Student: Which surface of the target, the bacterial transcription factor NusG, does this nanobody cover? Here are the sequences.

Target: MAHRWYIVHTYSGFEEKVKKALEERIKQFGKEEFFSEILVPTEKVIEIVKGEKRTTSRRFYPGYILVKMELNDETWHLVRNTPKVTGFVGGQKPIPLPEEEAQKIIDRVREGAVKPRPKYQFEPGDRVRVIEGPFANFHGVVDEVKPEKGKVRVLVSIFGRETPVELEFSHITKI

Starting nanobody: DVQLVESGGGLVQPGGSLRLSCAASESISSDQIWAWYRQGPGEQRELVAVILDPGVTFYADSVKGRFTISRDNAKNMVYLLMSNLRPEDTAVYYCNRLENSPWGQGTQVTVSS

Co-folded model of the target and the binder:
């Protein structure tokens, strides 16, 4: 039987622990021939926090892992009974992810491991919502980006008036 | 909790097309995986289409090549474009964040000659 990619839901934050636990369980049950790969979709990102550059890892699908496997009753239960797994995407009838689509995710993981990407990519004209600070929940438009300082000037709309406010990247989100 | 409102269903002839919409009460972000499900008369709800991001989608074999899932994060919307509809596509259609939200009421699609 051909191995196919499936998406498995886990508790968020436990993706690496689930991968390790599943690898151990596969060995314990002697089912290595039914599993090819377990992928936690992460990438390295660069961010500026308080003027300092740092590299961190980001899970770009939090709470999900990809498993290339042969699906049958035994392997389904082996995965499902792994601690912190809530189930396959599709439940009792998992839908396999086509190889072409899985390759896009694999390529992103490989590229992110070698060439970290900026965590925040704002441009003038972007519409944003403020998520922290005294202007939380207000909307605005990016006016100027200061990437080396990790800051952005946003024209925040307050009751129909635009107010320029300098905000950290982490305090806004694109809408 | 995210509230989900499905719309766009209706009565259509075999071979017809419909576009379903899903409005989410909270912001949709690129790190969320969204899906459409359907439930036919007397059947269990089944997964139909999944979108991980605009370039990564996949489908149940029964609808592959006929349905297209998409999303517009800025509008908090998820869509399902259905074409070449068949009587067996008759069902109530639901959207969800891979079952991580309370289900909406769904939208009825009926394919009948």
């Amino acid at each position: 039987m051909a191995h196919r990619w499936y998406i498995v839901h886990t508790y968020s934050g436990f993706e690496e622990k689930v991968k390790k636990a599943l690898e151990e369980r596969i060995k314990q049950f002697g089912k290595e021939e039914f599993f090819s790969e377990i992928l936690v979709p992460t990438e390295k990102v660069i961010e500026i926090v308080k003027g300092e550059k740092r590299t961190t890892s980001r899970r770009f699908y939090p709470g999900y892992i990809l498993v290339k496997m042969e699906l049958n009753d035994e392997t389904w239960h082996l995965v499902r009974n792994t601690p912190k797994v809530t189930g396959f995407v599709g439940g009792q009838k998992p839908i396999p992810l086509p190889e072409e689509e899985a390759q896009k995710i694999i390529d992103r993981v490989r590229e992110g491991a070698v060439k970290p990407r900026p965590k925040y990519q704002f441009e003038p004209g972007d519409r944003v919502r403020v998520i922290e600070g005294p202007f939380a929940n207000f909307h605005g438009v990016v006016d100027e980006v200061k990437p080396e300082k990790g800051k952005v000037r946003v024209l925040v709309s307050i009751f129909g008036r635009e107010t320029p406010v300098e905000l950290e990247f982490s305090h806004i989100t694109k809408i | 909790d995210v509230q989900l409102v499905e719309s766009g269903g209706g009565l259509v002839q075999p071979g017809g097309s419909l576009r379903l919409s899903c409005a989410a009460s909270e912001s949709i972000s690129s790190d969320q995986i969204w899906a459409w499900y359907r439930q036919g008369p007397g059947e269990q709800r089944e997964l139909v289409a999944v979108i991980l991001d605009p370039g990564v989608t996949f489908y149940a074999d029964s609808v592959k090549g006929r349905f297209t899932i998409s999303r517009d994060n800025a509008k908090n919307m998820v869509y399902l474009l259905m074409s070449n509809l068949r009587p067996e596509d008759t069902a109530v259609y639901y959207c969800n964040r891979l079952e991580n939200s309370p289900w909406g009421q769904g939208t009825q699609v009926t394919v009948s000659s």

Tutor: It covers strand residues Ile7, His9, Tyr64 and Phe88 of NusG, the loops around Tyr61, Val89 and Leu97, and a helix bearing Lys104, Ile105 and Arg108. Numbering is sequential along each chain, without an antibody scheme. All structures and outcomes here are computed, so each verdict reflects a model's assessment of the interface rather than an experiment.

Student: The starting nanobody is the current lead. What do p.Leu52Tyr in its CDR2 and p.Asn100Ser in CDR3 do?

Tutor: Predicted binding is greatly reduced. Leu52 rests against the target's Ile7 and Tyr61, while Asn100 hydrogen-bonds to its His9 and Tyr64. The variant has no reliable placement. Tyrosine may be too bulky, or serine too short, but the pair cannot be separated.

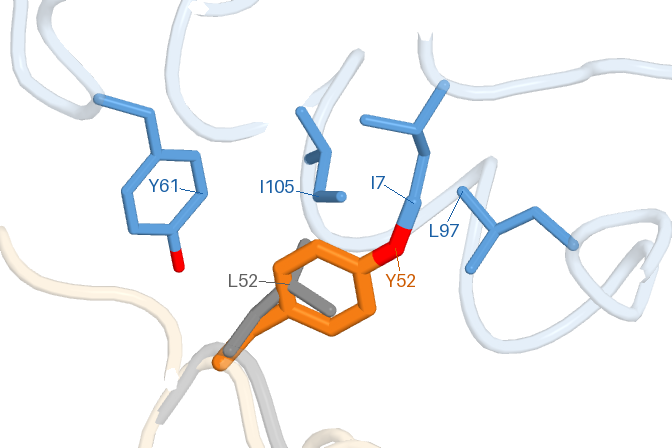
The p.Leu52Tyr site with target Ile7, Tyr61, Leu97 and Ile105, showing the old side chain in gray, the new in orange and target residues in blue. Dashes in these pictures mark polar contacts in a single prediction; only those that persist from model to model count as bonds in the text.

Student: What about p.Ser27Gly in CDR1 with p.Val56Phe in CDR2?

Tutor: This design is far less likely to bind, by the model, which cannot settle on a complex. Ser27 has no steady contact, whereas Val56 lies against the target's Lys104 and Ile105. A large ring might crowd that helix, though glycine could also loosen CDR1.

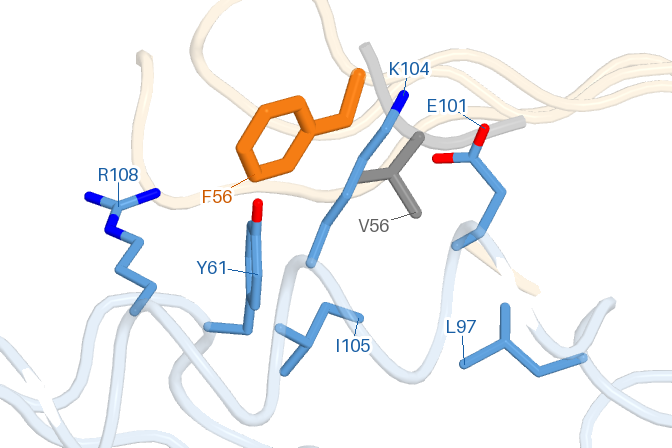
The p.Val56Phe site near target Tyr61, Lys104, Ile105 and Arg108.

Student: And p.Leu52Lys with p.Asp53Pro, both in CDR2?

Tutor: The pair is predicted to be severely damaging, and no dependable pose emerges. Lysine puts a charge where leucine meets the target's hydrophobic Ile7 and Tyr61. Proline cannot reproduce Asp53's side-chain hydrogen bond to Tyr61. Either could be responsible.

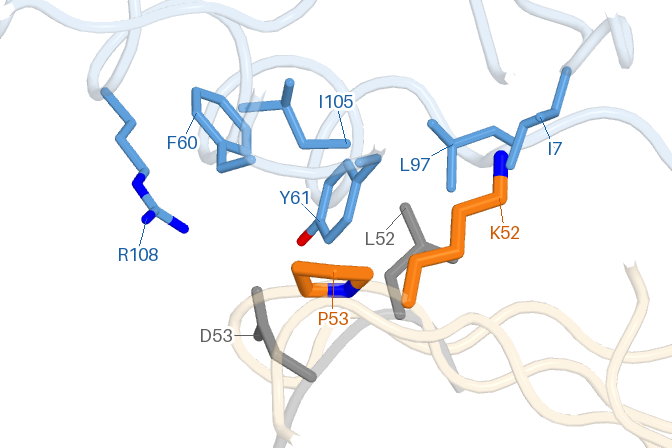
The p.Leu52Lys and p.Asp53Pro variant laid onto the earlier pose, near target Ile7, Tyr61 and Arg108.

Student: How does p.Ser29Tyr in CDR1 fare with p.Val56Ile?

Tutor: It is a better predicted binder and becomes the current lead. Ser29 has no stable partner, but Tyr29 reaches the target's Arg129 and Thr173, outside the main patch. Ile56 keeps valine's contacts with Lys104 and Ile105, and its extra carbon may fill the space more snugly. Both are plausible contributors.

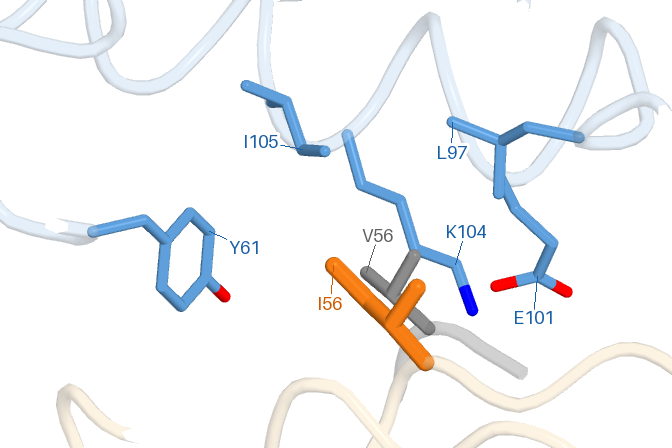
The p.Val56Ile site beside target Leu97, Lys104 and Ile105.

Student: What happens with p.Asp31Gly in CDR1 and p.Phe58Ala in CDR2?

Tutor: Predicted binding is improved, so both join the current lead. Asp31 leans on the target's Pro62, which glycine only grazes. Phe58 spans the target's Ile7 and Ile95 through Pro98, while alanine keeps just Leu97. Binder Asp53 gains packing against Tyr61, and Tyr29 loses its packing on Thr173. Perhaps smaller side chains let the loops settle, but the contacts do not readily explain the gain.

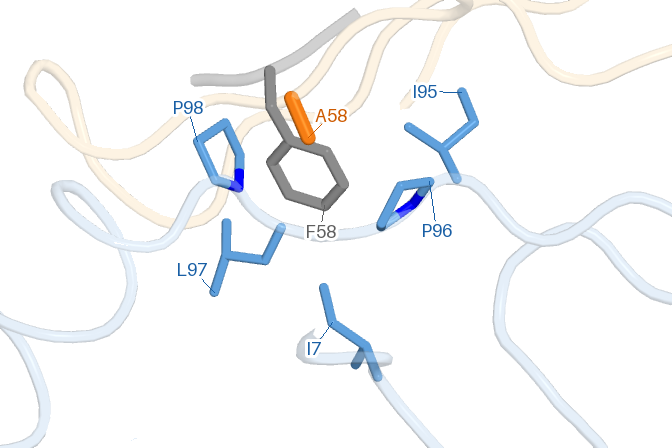
The p.Phe58Ala site with target Ile7, Ile95, Pro96, Leu97 and Pro98.

Student: What of p.Ser27Tyr and p.Ile33Glu in CDR1?

Tutor: The design is expected to be a much weaker binder. The pose moves, and position 27 trades faint contacts with the target's Arg129 and His139 for packing on Arg127. Ile33 sits against target Tyr61 and Tyr64, but glutamate keeps only Tyr64. Binder Leu52 and Leu98 lose target Ile7 and Val89, respectively, while new salt bridges form to target Lys93 and Arg4. A charge probably suits this aromatic patch poorly.

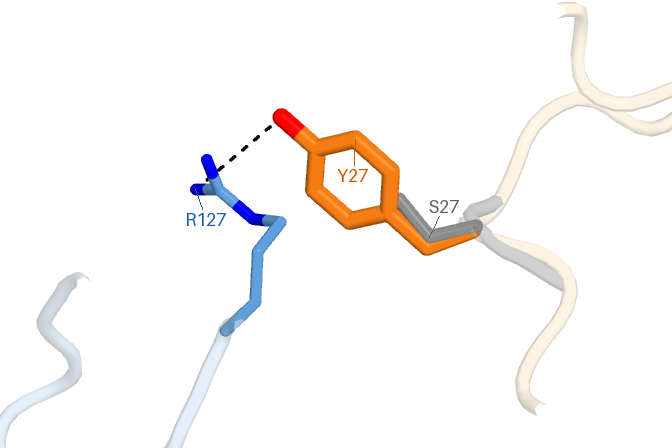
The p.Ser27Tyr site by target Arg127, with the old binder laid onto the new pose.

Student: Suppose CDR2 takes p.Leu52Val and p.Asp53Glu?

Tutor: That is predicted to be tolerated, leaving the current lead in place. Valine keeps the target's Tyr61 but loses Ile7. Glutamate retains the hydrogen bond to Tyr61 and adds a salt bridge to target Arg108. As the pose shifts, binder Ile33 moves from Tyr61 to Ile7. Gains and losses may cancel.

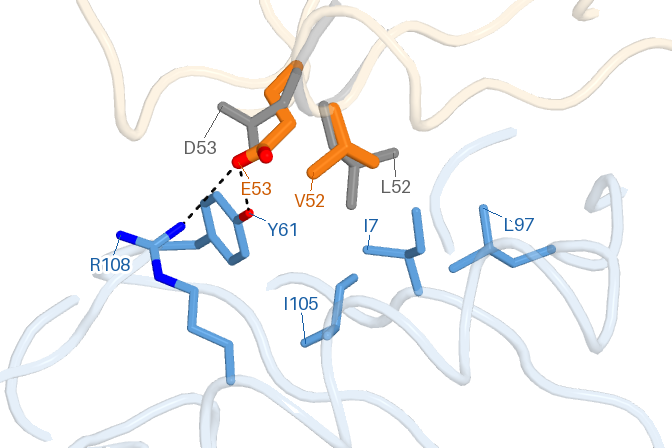
The p.Leu52Val and p.Asp53Glu sites near target Ile7, Tyr61 and Arg108.

Student: And if p.Leu52Val comes with p.Gly55Asn in the same loop?

Tutor: That makes a poorer predicted binder. Valine again misses the target's Ile7, and binder Asp53 stops packing on Tyr61. Asn55 preserves glycine's backbone hydrogen bond to target Lys104. The shorter valine may go uncompensated here, although asparagine could carry its own cost.

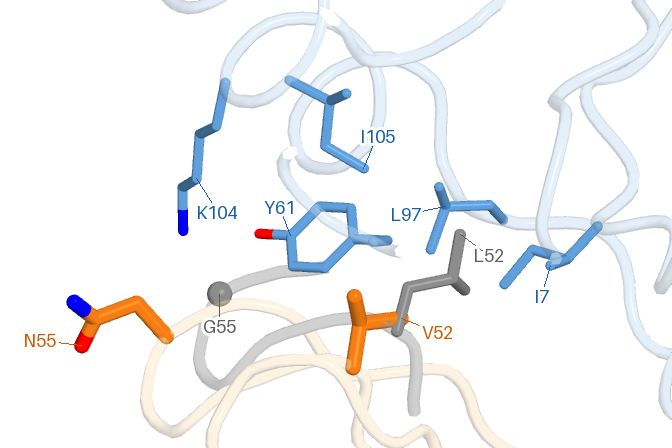
The p.Leu52Val and p.Gly55Asn sites with target Ile7, Tyr61 and Lys104.

Student: How about p.Thr57Tyr in CDR2 and p.Leu98Met in CDR3?

Tutor: Predicted binding is essentially unchanged, and neither is kept. Like threonine, Tyr57 only brushes the target's Leu97, Pro98 and Glu101. Met98 loses leucine's contact with target Val89, while binder Leu52 picks up Leu97. Leucine at 98 seems dispensable.

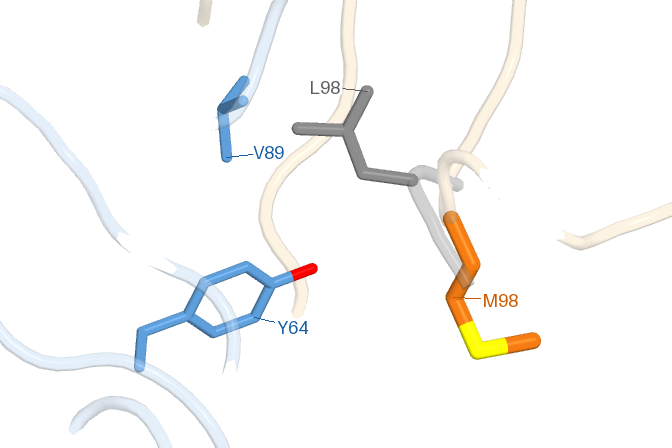
The p.Leu98Met site beside target Tyr64 and Val89.

Student: What do p.Tyr29Ser and p.Gly31Leu do in CDR1?

Tutor: The design is less likely to bind, by the model. Ser29 gives up tyrosine's light touch on target Arg129 and Thr173. Leu31 presses on target Phe60, which glycine merely skims, and the nanobody shifts. Its Asp53 exchanges its hydrogen bond and packing with Tyr61 for a backbone bond. Its Gly55 loses the bond to target Lys104, while Thr57 gains a backbone bond to Glu101. Bulk at 31 may displace CDR2, though the reversion could matter too.

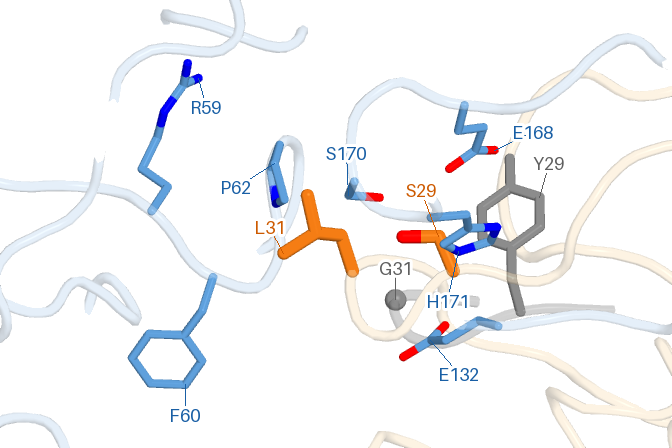
The p.Gly31Leu and p.Tyr29Ser sites near target Arg59, Phe60, Pro62 and Glu132.

Student: What follows from p.Val50Leu and p.Tyr59Ala in CDR2?

Tutor: They are predicted to be tolerated, without displacing the current lead. Val50 scarcely reaches the target's Ile7 and Val89, whereas leucine nestles against Ile7 and Ile95. Position 59 skims Ile95 either way. Binder Glu46 gains a salt bridge to target Lys93, but Ile33 loses Tyr61, possibly offsetting the additions.

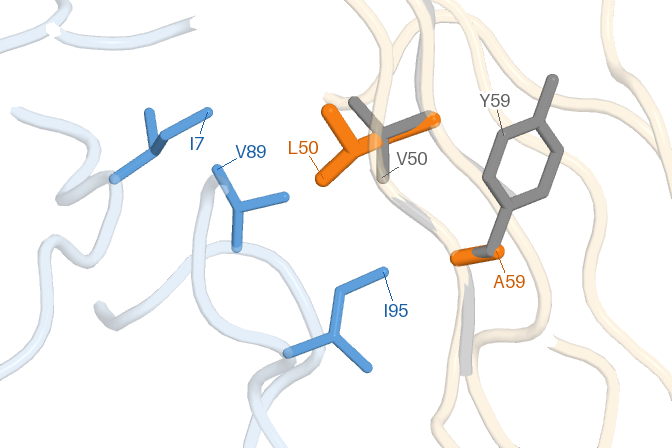
The p.Val50Leu and p.Tyr59Ala sites with target Ile7, Val89 and Ile95.

Student: And p.Leu52Ile with p.Tyr59Arg?

Tutor: Predicted binding is reduced. Isoleucine keeps the target's Ile7 and Tyr61, and arginine, like tyrosine, hardly meets Ile95. Binder Ile33 does lose Tyr61. Branching nearer the backbone at 52 might disturb the fit, or the new charge might be unfavorable.

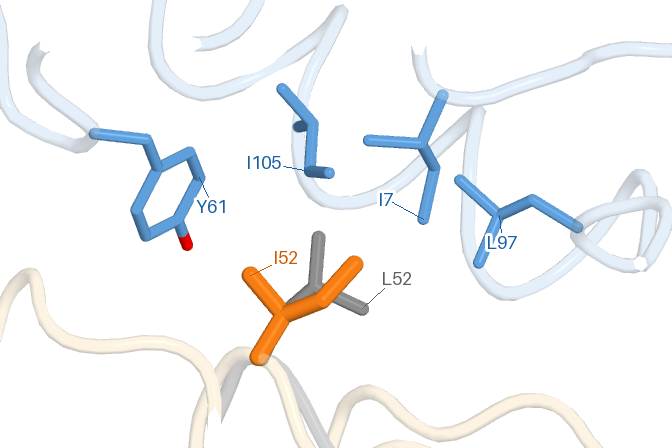
The p.Leu52Ile site among target Ile7, Tyr61, Leu97 and Ile105.

Student: What if p.Leu52Ile is paired with p.Ser27Thr?

Tutor: This is expected to be a weaker binder. Thr27 turns serine's glancing contact with target Arg129 into packing and a hydrogen bond, and Ile52 adds target Leu97 to Ile7 and Tyr61. Those gains do not explain the decline. Both isoleucine designs fall behind, hinting that leucine's shape matters.

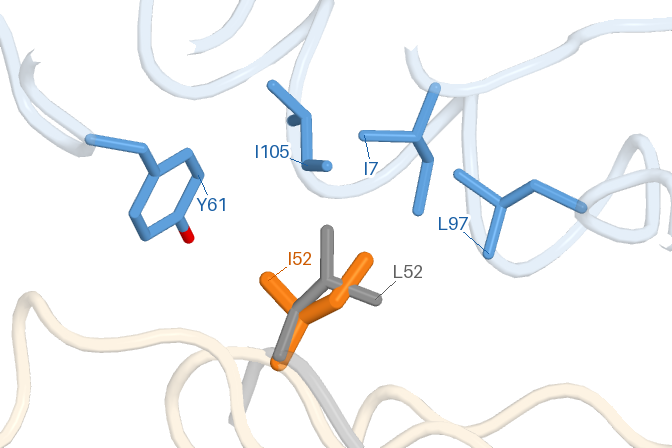
The p.Leu52Ile side chains compared against target Ile7, Tyr61, Leu97 and Ile105.

Student: What about p.Ile28Tyr in CDR1 with p.Leu52Lys?

Tutor: It is a far poorer predicted binder, with no trustworthy pose. Ile28 only grazes target Arg129, while Leu52 sits on Ile7 and Tyr61. Both lysine designs lose their placement, suggesting that a charge here is costly, though neither isolates it.

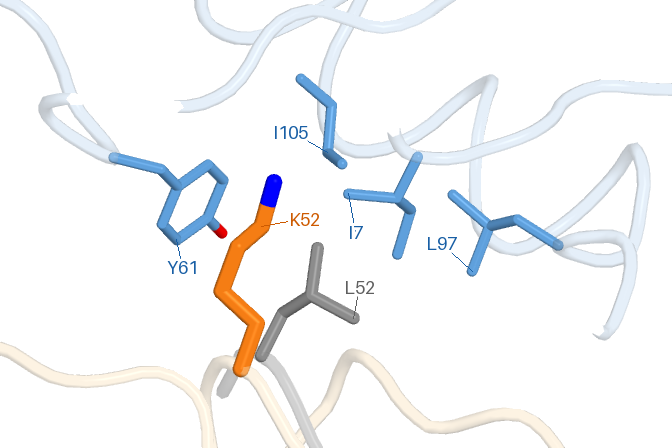
The p.Leu52Lys variant laid onto the earlier pose, beside target Ile7, Tyr61, Leu97 and Ile105.

Student: How does p.Ser27Tyr do alongside p.Asp53Gly?

Tutor: The combination is predicted to be damaging. Tyr27 finds no steady partner in place of serine's faint contacts. Glycine surrenders Asp53's hydrogen bond and packing with target Tyr61, which plausibly accounts for the loss, since the tolerated glutamate keeps that bond.

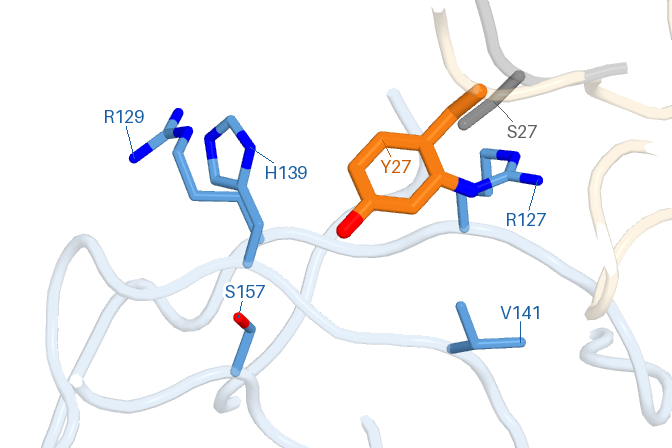
The p.Ser27Tyr site near target Arg127, Arg129 and His139.

Student: And p.Gly55Asp with p.Leu98Ser?

Tutor: They are predicted to be advantageous, and both enter the current lead. Asp55 retains the backbone hydrogen bond to target Lys104, and its negative charge may complement that lysine as asparagine cannot. Ser98 touches target Tyr64 as well as Val89, leucine's partner. Binder Val50 now packs on Ile7, and Glu99 rests on target Gly90 and hydrogen-bonds to its backbone. A smaller residue may let CDR3 approach more closely, but neither mutation can claim the credit alone.

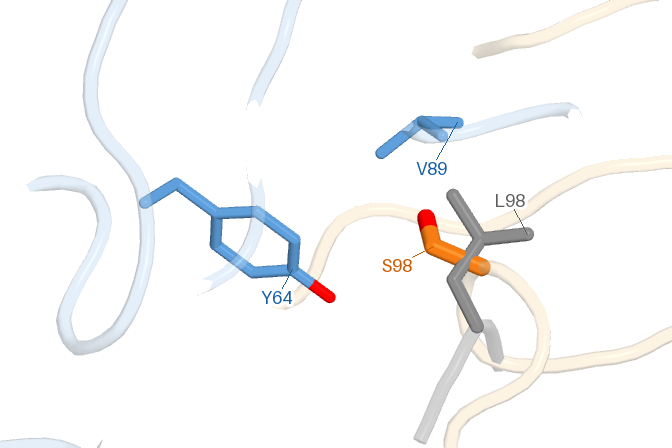
The p.Leu98Ser site beside target Tyr64 and Val89.

Student: Which design comes out best overall?

Tutor: That last one, carrying p.Ser29Tyr, p.Asp31Gly, p.Gly55Asp, p.Val56Ile, p.Phe58Ala and p.Leu98Ser. It is a far better predicted binder than the start, with a confidently modelled interface.

Final nanobody: DVQLVESGGGLVQPGGSLRLSCAASESIYSGQIWAWYRQGPGEQRELVAVILDPDITAYADSVKGRFTISRDNAKNMVYLLMSNLRPEDTAVYYCNRSENSPWGQGTQVTVSS

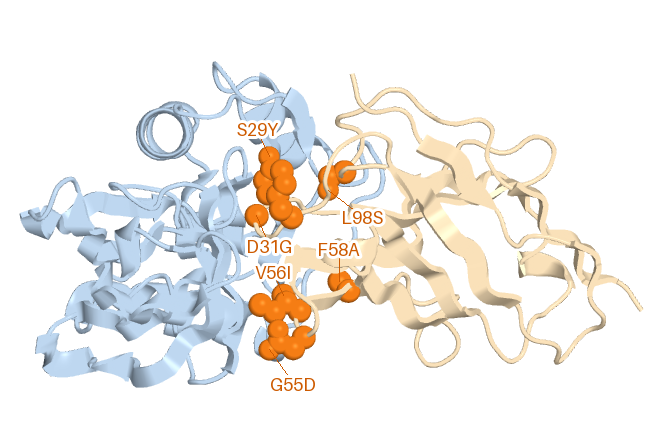
The whole final complex, with the target in pale blue, the binder in pale orange and side chains that differ from the start as orange spheres.

Student: So what does this target want from a binder?

Tutor: The predictions favor a closely fitted hydrophobic center. Binder Leu52 and Val50 cover the target's Ile7, Leu52 and Ile33 meet Tyr61, Ile56 lies on Lys104 and Ile105, and framework Leu47 covers Val89, Gly90 and Ile95. Around that center they favor polar partners: an acid at binder 53 for the target's Tyr61 and Arg108, Asp55 by Lys104, Glu99 at Gly90 and Asn100 at His9. Small residues at binder 31, 58 and 98 appear in improved designs.

The predictions argue against replacing Leu52, especially with lysine or tyrosine, and against glutamate at 33, phenylalanine at 56, leucine at 31, and glycine or proline at 53. Because the mutations come in pairs, these preferences are inferences, and added contacts alone do not guarantee better predicted binding.